Minibinder variants against glucosamine 6-phosphate N-acetyltransferase

This site on glucosamine 6-phosphate N-acetyltransferase from Leotiomycetes posed a mixed chemical problem. Leucine, isoleucine and proline side chains lay beside glutamines, a threonine and exposed loop backbone, so a binder had to cover nonpolar surface without depriving polar groups of hydrogen-bond partners.

Target sequence: MSSPPTPKIAFQAPIPLGILENYNRLLPASSQSPLIPQTFLDSLNIRAAVFVDEQKAVPLKHHIDRDDARCCCIVLYSPEPESRPVGTIRLVPSPHYPHPTEGARFEAPGDGVPCVTAKELFSAPLPGYVIDRKTDLHDGVEAYVKLGRLCVVKEFRGRGYGILLVQRMLQWVKENPGFACGGDEREWKGLVGIHANVNAIGTWKKCGFVVDEVMGSWFECGMRHVGMFLRLELEGI

Starting minibinder, 80 residues: MEKLTEEEKLAFAFAKFMVEKLGFDMSQIKQILMQRLGFSEEEADKLLKKFERNIDKLGDTDLSPEEFFALLKKMREKNR

Predicted structure:
């Protein structure tokens, strides 16, 4: 029995704000300016296929957020000859909003709710470096990077692609620790955080993440989530 | 003094607009050349070095992104 063909990975650095401000939130990523790098558009198309179309967790016009203007992402392409964009993950540098409170509910706006322009969205203030509550795995102060928007299109699930995406993004940030705090002078000590859908906890555990029990659980778009953390070992830095 | 073709003047003026107004850096323009237009890394590096040498001589642009890509494609075919 031979090894399965290896998918290809493409990395995308943050998109220049000047072109991202022209993103038309009412149109799919395939209809945007050709000056936006294709890897970013591929990531958004995968996210729309999974989160908007399949899960119906969020309408198209509300599926992007402020962090898309500062994140990096990876896109995974199926092996030759198809080379389709089939999986993605994003990494958001510090800082982040406070940890969700136990039992909080975070709802996407409905399809009938107008969205602000991409310019207004991406001009919104970032969260500050404020003292947060202490949890099992976070002291309320320490800088961390956040993974999210992990998804694989339905037809390509069950092949280890989600784990591969996580592992490759973790490797990238280990090799590029200067990204972690967005140029802030804060020290990053390898801490990585996520908000995991409870149905995905097993996948994140396979990647080395540990549930933060004190953080508790909350609801995002009707699905229960927990906080999880992993500390990367930063050698040779 | 290095002479630029009319096509180069127009395409590089748009690249200057990308840098100065849209916030691109050279690696991001290189990514577009390679991903959208099929440039090899060597072709993209050569073109961008010429752009950088001449950026202070370039004027404004009214090109669309589509016109910019058409010019670059035409320039690439002439230099092959």
């Amino acid at each position: 029995m031979s090894s399965p063909p290896t998918p290809k990975i493409a990395f995308q650095a943050p998109i220049p704000l000047g072109i991202l401000e022209n993103y038309n939130r009412l149109l799919p990523a395939s209809s945007q300016s050709p000056l936006i790098p294709q890897t970013f558009l591929d990531s958004l198309n995968i996210r729309a296929a999974v989160f908007v179309d399949e899960q119906k967790a969020v309408p198209l016009k509300h599926h992007i957020d402020r962090d898309d203007a500062r994140c990096c992402c990876i896109v995974l392409y199926s092996p030759e000859p198809e080379s389709r964009p089939v999986g993605t993950i994003r990494l958001v540098p510090s800082p982040h909003y406070p940890h969700p409170t136990e039992g909080a509910r975070f709802e996407a706006p409905g399809d009938g709710v107008p969205c602000v322009t991409a310019k207004e969205l991406f001009s919104a203030p970032l969260p500050g470096y404020v003292i947060d509550r202490k949890t099992d795995l976070h002291d309320g102060v320490e800088a961390y990077v956040k993974l999210g928007r992990l998804c694989v299109v339905k037809e390509f699930r069950g092949r280890g692609y989600g784990i591969l995406l996580v592992q490759r993004m973790l490797q990238w940030v280990k090799e590029n620790p200067g990204f972690a705090c967005g140029g802030d002078e804060r020290e990053w000590k390898g801490l990585v955080g996520i908000h995991a859908n409870v149905n995905a906890i097993g996948t994140w555990k396979k990647c080395g993440f540990v549930v933060d029990e004190v953080m508790g659980s909350w609801f995002e778009c009707g699905m229960r989530h927990v906080g999880m953390f992993l500390r990367l070992e930063l050698e040779g830095i | 003094m290095e002479k630029l073709t009319e096509e180069e003047k127009l395409a590089f003026a748009f690249a200057k607009f990308m840098v100065e107004k849209l916030g691109f850096d050279m690696s991001q323009i290189k990514q577009i050349l390679m991903q959208r237009l099929g440039f090899s890394e060597e072709e993209a590096d050569k073109l961008l070095k010429k752009f950088e040498r001449n950026i202070d001589k370039l004027g404004d642009t009214d090109l669309s992104p589509e016109e910019f890509f058409a010019l670059l494609k035409k320039m690439r075919e002439k230099n092959r």

All structures and outcomes here were computed from predictions of the binding interface, and none was measured. Each trial mutated the incumbent, the best design up to that point.

1. I32L changed a binder residue in helix 2 that rested against target L35. The variant scored above the starting design and became the incumbent. L32 kept that contact and also reached target P37, probably because moving the branch farther from the backbone suited the shape of this nonpolar patch.

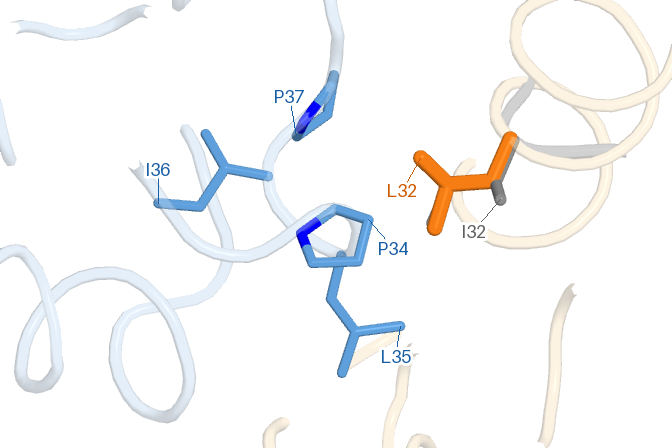
I32L beside target P34, L35, I36 and P37, with the old side chain gray, the new one orange and target residues blue. Dashes in these pictures mark polar contacts in a single prediction; the description keeps to bonds found in a majority of the models.

2. F24Y and S27A were made together. Binder loop residue F24 lay against target P16, I19 and L35, while S27 in helix 2 had no stable contact. The pair scored far below the incumbent. Y24 kept I19 and hydrogen-bonded to the L35 backbone, but stopped packing against P16 and L35. The backbone bond from binder L22 to target G18 also disappeared, and these losses likely outweighed the new bond.

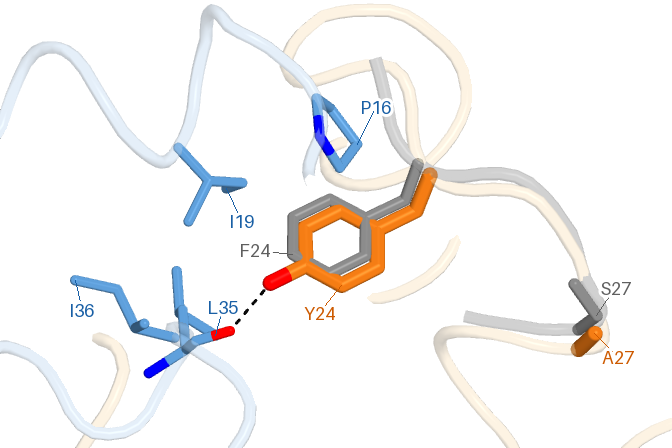
F24Y and S27A, with target P16, I19, L35 and I36.

3. Q28Y, R36F and F69N changed three contact positions. Binder Q28 bonded to the target P14 backbone and touched P16. R36 bonded to target Q38 and the backbone of P34 and I36, and F69 in helix 4 covered target P34 and L35. The variant scored far below the incumbent and could not be placed reliably on the target. Lost hydrogen bonds and lost nonpolar cover were both plausible causes.

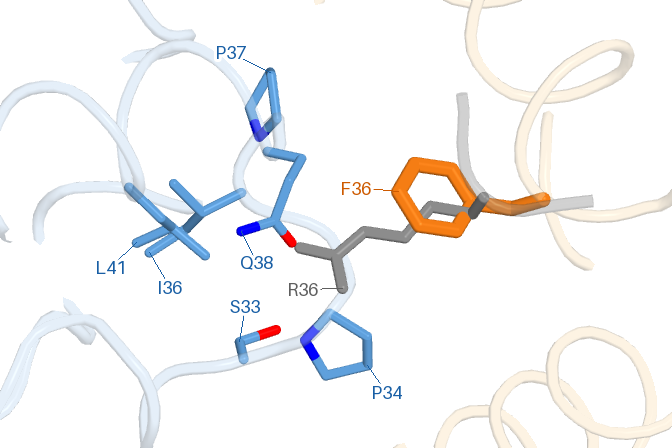
R36F laid onto the incumbent's pose, near target P34, I36 and Q38.

4. Q35Y and R36Q replaced neighbors in helix 2. Binder Q35 hydrogen-bonded to target T39 and the Q38 backbone, next to the bonds from R36 to target P34, I36 and Q38. This pair fell far below the incumbent, with no dependable pose. Glutamine may have lacked arginine's reach, and tyrosine may have been too bulky, but their effects were not separated.

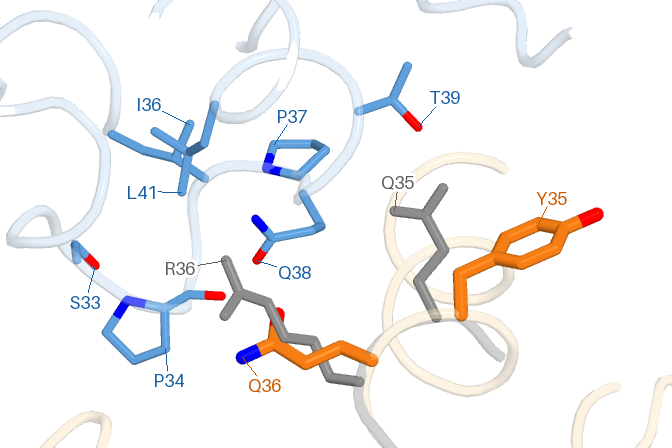
Q35Y and R36Q laid onto the incumbent's pose, near target P34, I36, Q38 and T39.

5. E20K reversed a charge in helix 1 that made no lasting target contact, and P65A altered a helix 4 residue touching target P34 and L35. The result scored below the incumbent. A65 retained only L35. Less cover on P34 may have mattered, although the charge reversal could also have contributed.

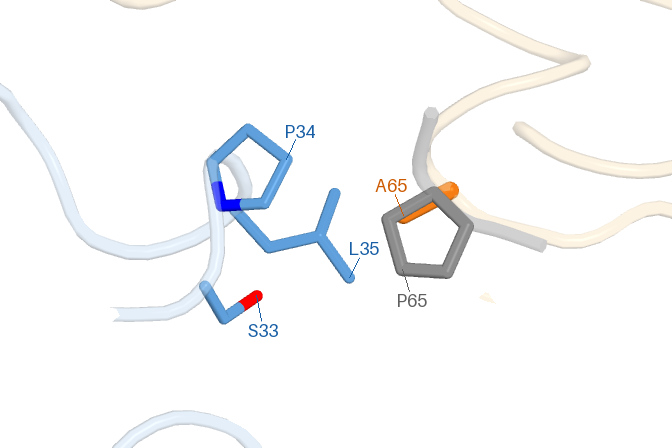
P65A beside target S33, P34 and L35.

6. E20K was paired with F24Y, at the binder ring that met target P16, I19 and L35. The variant scored below the incumbent. As in trial 2, Y24 touched I19 and bonded to the L35 backbone, while its packing on P16 and L35 and the bond from binder L22 to target G18 were missing. The repetition suggested that tyrosine could shift the binder loop.

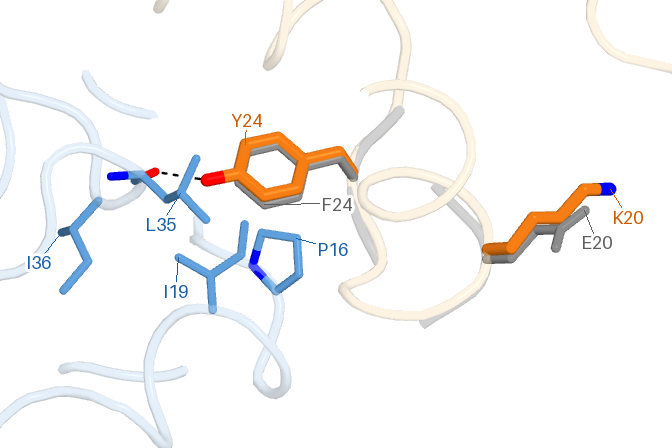
F24Y and E20K, with target P16, I19, L35 and I36.

7. L10Q accompanied F24Y. Binder L10 in helix 1 had no consistent target contact, and F24 covered target P16, I19 and L35. The pair scored far above the incumbent, and both mutations were carried forward. Y24 now bonded to the L35 backbone while keeping both P16 and I19, and binder L22 kept its bond to target G18. Q10 made no steady contact either, but may have let the loop accommodate the hydroxyl. The contacts did not show how.

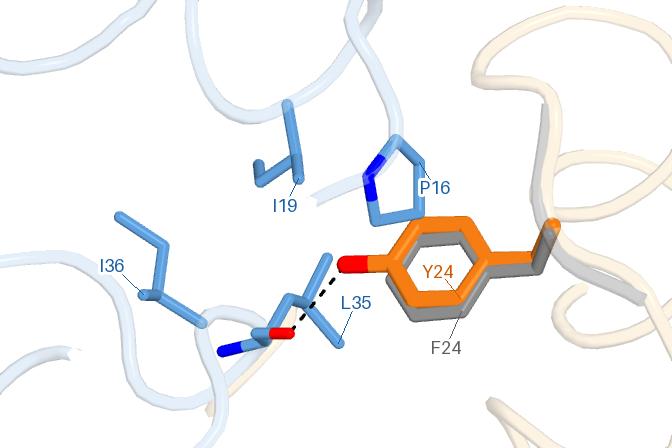
F24Y among target P16, I19, L35 and I36.

8. Y24D and L32F came next. Binder Y24 engaged target P16, I19 and the L35 backbone, and L32 sat against target L35 and P37. The variant scored far below the incumbent, and its placement was uncertain. Aspartate would put a charge beside nonpolar residues, and phenylalanine might crowd a space that suited leucine.

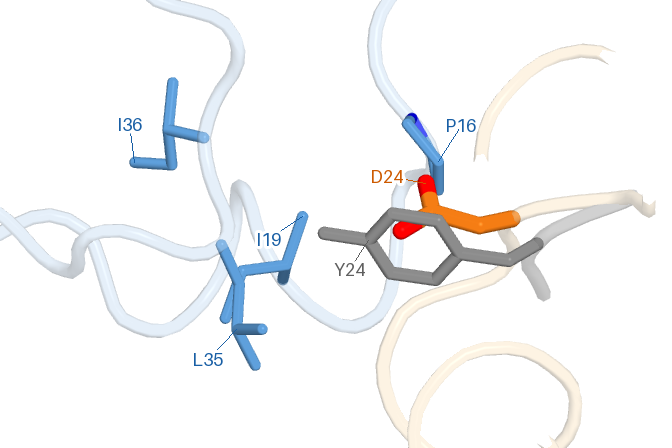
Y24D laid onto the incumbent's pose, near target P16, I19 and L35.

9. L22R, Q28R and Q31F were combined. Binder L22 in helix 1 lay against target G18 and bonded to it backbone to backbone. Q28 touched target P16, and Q31 bonded to target Q12 while touching P37. The combination landed far below the incumbent, without a trustworthy pose. The arginines may have suited these nonpolar contacts poorly, and phenylalanine could not replace glutamine's hydrogen bond.

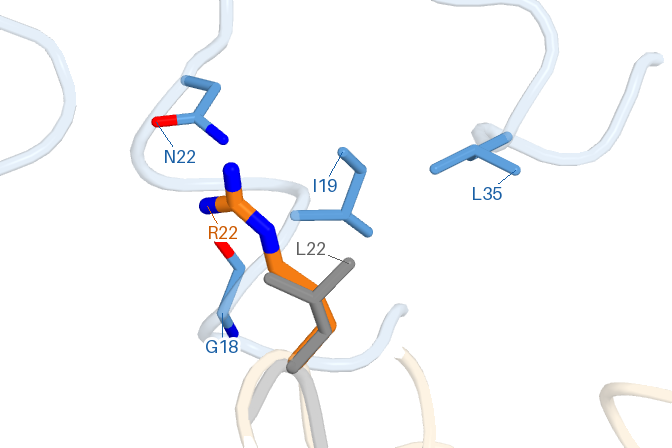
L22R laid onto the incumbent's pose, near target G18, I19, N22 and L35.

10. P65A alone removed the binder ring that touched target P34 and L35. It scored about level with the incumbent and was not kept. A65 contacted only L35, so the P34 contact seemed dispensable here, perhaps because binder R36 and F69 also covered that proline.

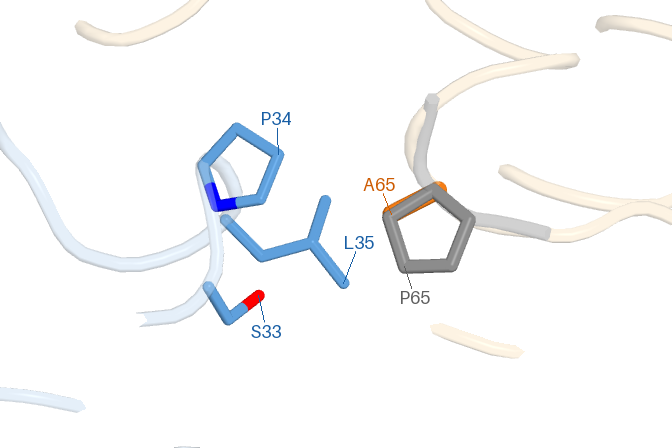
P65A next to target S33, P34 and L35.

11. M18V, Q35Y and P65W spanned three helices. Binder M18 touched target L35, Q35 bonded to target Q38 and T39, and P65 met target P34 and L35. The variant scored far below the incumbent, and no reliable complex was predicted. Shortening one side chain and enlarging another may have spoiled the fit around L35, and losing the glutamine may have added to the cost.

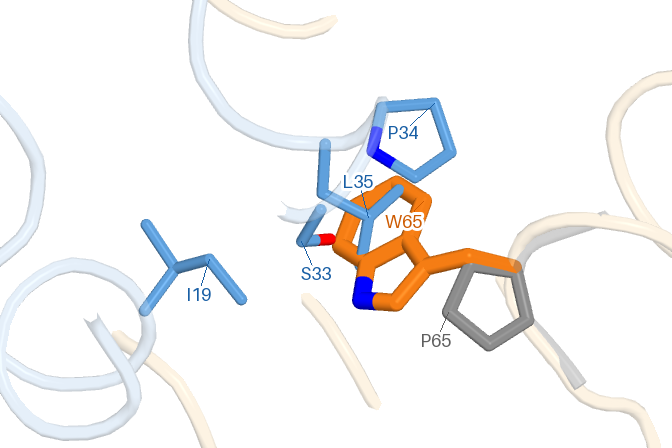
P65W laid onto the incumbent's pose, near target I19, P34 and L35.

12. R36W alone replaced the binder arginine that lay on target P34 and bonded to Q38 and the backbone of P34 and I36. It scored far below the incumbent, leaving the pose unresolved. Arginine offers several hydrogen-bond donors on a long, flexible chain, and a rigid indole with a single donor probably could not serve the same partners.

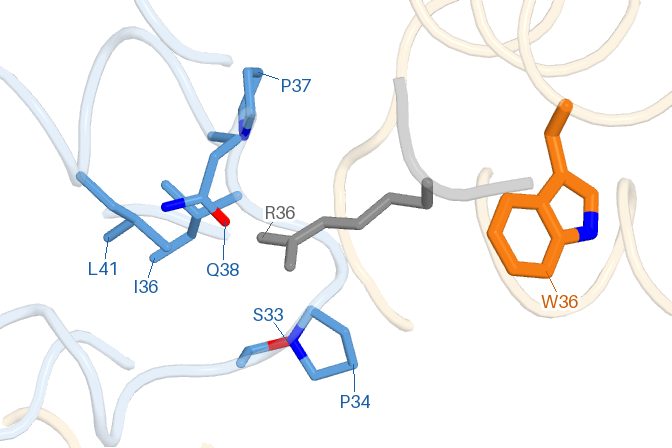
R36W laid onto the incumbent's pose, near target P34, I36 and Q38.

13. L22N, Y24W and Q35T were tried together. Binder L22 met target G18, Y24 engaged target P16, I19 and L35, and Q35 bonded to target Q38 and T39. The score dropped far below the incumbent's, and the binder had no settled placement. Possible causes included asparagine's polarity, tryptophan's bulk and missing hydroxyl, and threonine's short reach.

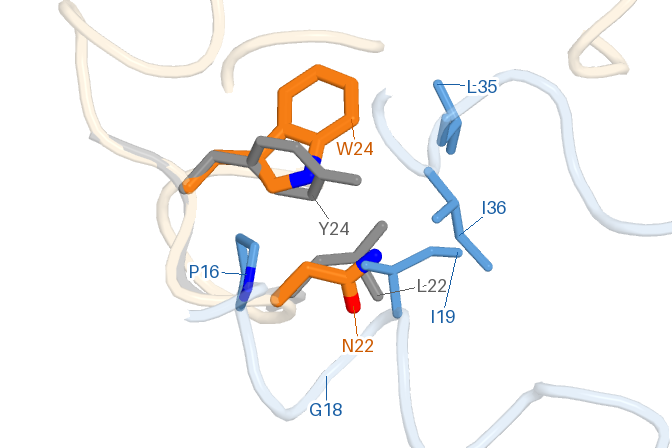
Y24W and L22N laid onto the incumbent's pose, near target P16, G18, I19 and L35.

14. Q35M and R36V put nonpolar side chains where the binder had hydrogen-bonded to target P34, I36, Q38 and T39. The pair scored far below the incumbent and gave no credible pose. Neither side chain could donate a hydrogen bond, which likely left this polar stretch without partners.

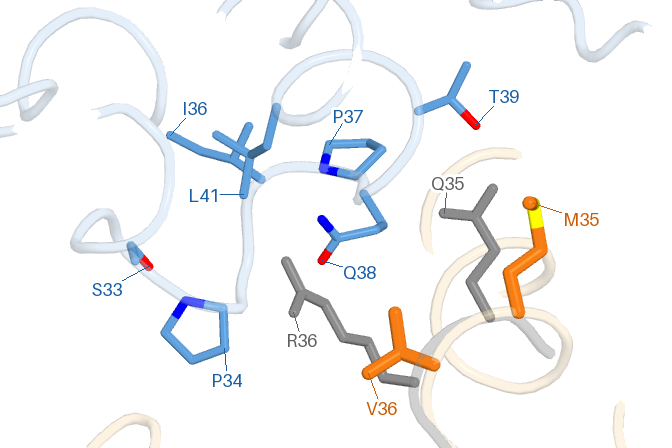
Q35M and R36V laid onto the incumbent's pose, near target P34, I36, Q38 and T39.

15. Y24F removed the binder hydroxyl that bonded to the target L35 backbone, and Q31M replaced the helix 2 residue that bonded to target Q12 and touched P37. Together they scored far below the incumbent. F24 packed against P16, I19 and L35, but M31 made no persistent contact. Packing apparently could not make up for the lost bonds, though each mutation's share was unknown.

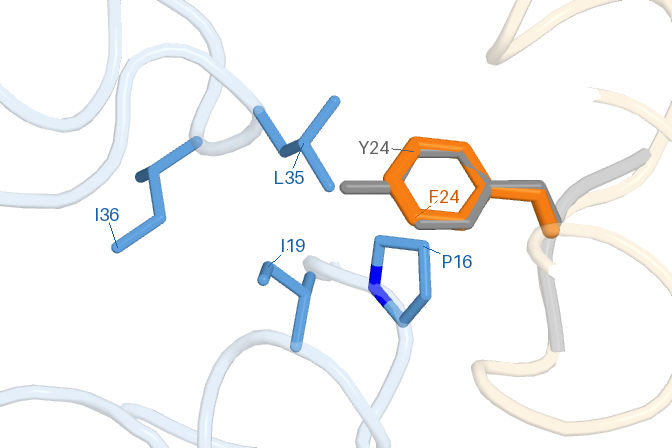
Y24F among target P16, I19, L35 and I36.

16. S27A, L37A and P65A introduced three alanines. Binder S27 and L37 in helix 2 had no stable target contacts, while P65 touched target P34 and L35. The variant scored above the incumbent and replaced it. A27 and A37 gained no contacts, but A65 reached both P34 and L35, and binder Q35 gained packing against target Q38. Since P65A alone had changed little, the helix 2 mutations may have helped by adjusting how the binder sat.

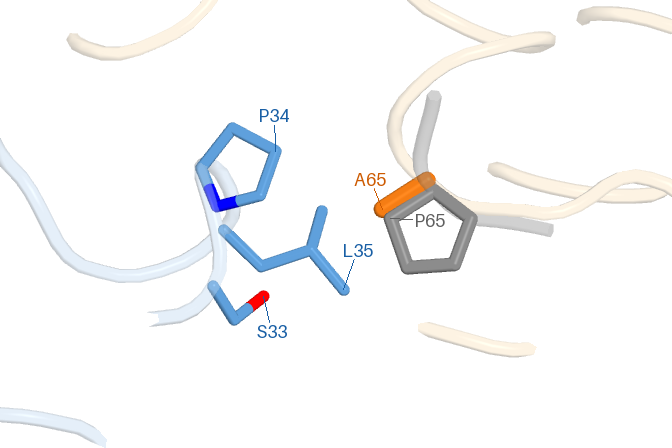
P65A with target S33, P34 and L35.

The best design came from trial 16 and carried L10Q, F24Y, S27A, I32L, L37A and P65A. It scored far above the start, and its interface was predicted with confidence.

Final sequence: MEKLTEEEKQAFAFAKFMVEKLGYDMAQIKQLLMQRAGFSEEEADKLLKKFERNIDKLGDTDLSAEEFFALLKKMREKNR

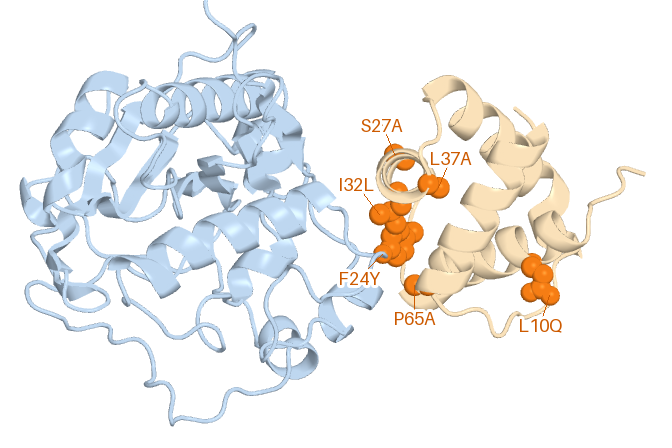
The final complex, with the target pale blue, the binder pale orange and side chains that differ from the start as orange spheres.

The predictions favored a nonpolar enclosure for target L35, built from binder F14, M18, L32, A65 and F69. Leucine at binder position 32 also reached target P37, and position 65 accepted proline or alanine. Binder L22 covered target G18 and Q28 met target P16.

Around that core, they favored hydrogen-bonding side chains on the binder: Q31 for target Q12, Q35 for target Q38 and T39, and R36 for the loop backbone and Q38. Tyrosine at binder position 24 was favored only alongside L10Q, where the contacts with target P16 and G18 survived.

The changes to avoid, by these predictions, were replacing binder R36, removing the amides at 31 or 35, and adding charge or much more bulk against the nonpolar patch. Of these, only R36W was tested alone, so the other cautions rested on combined mutations.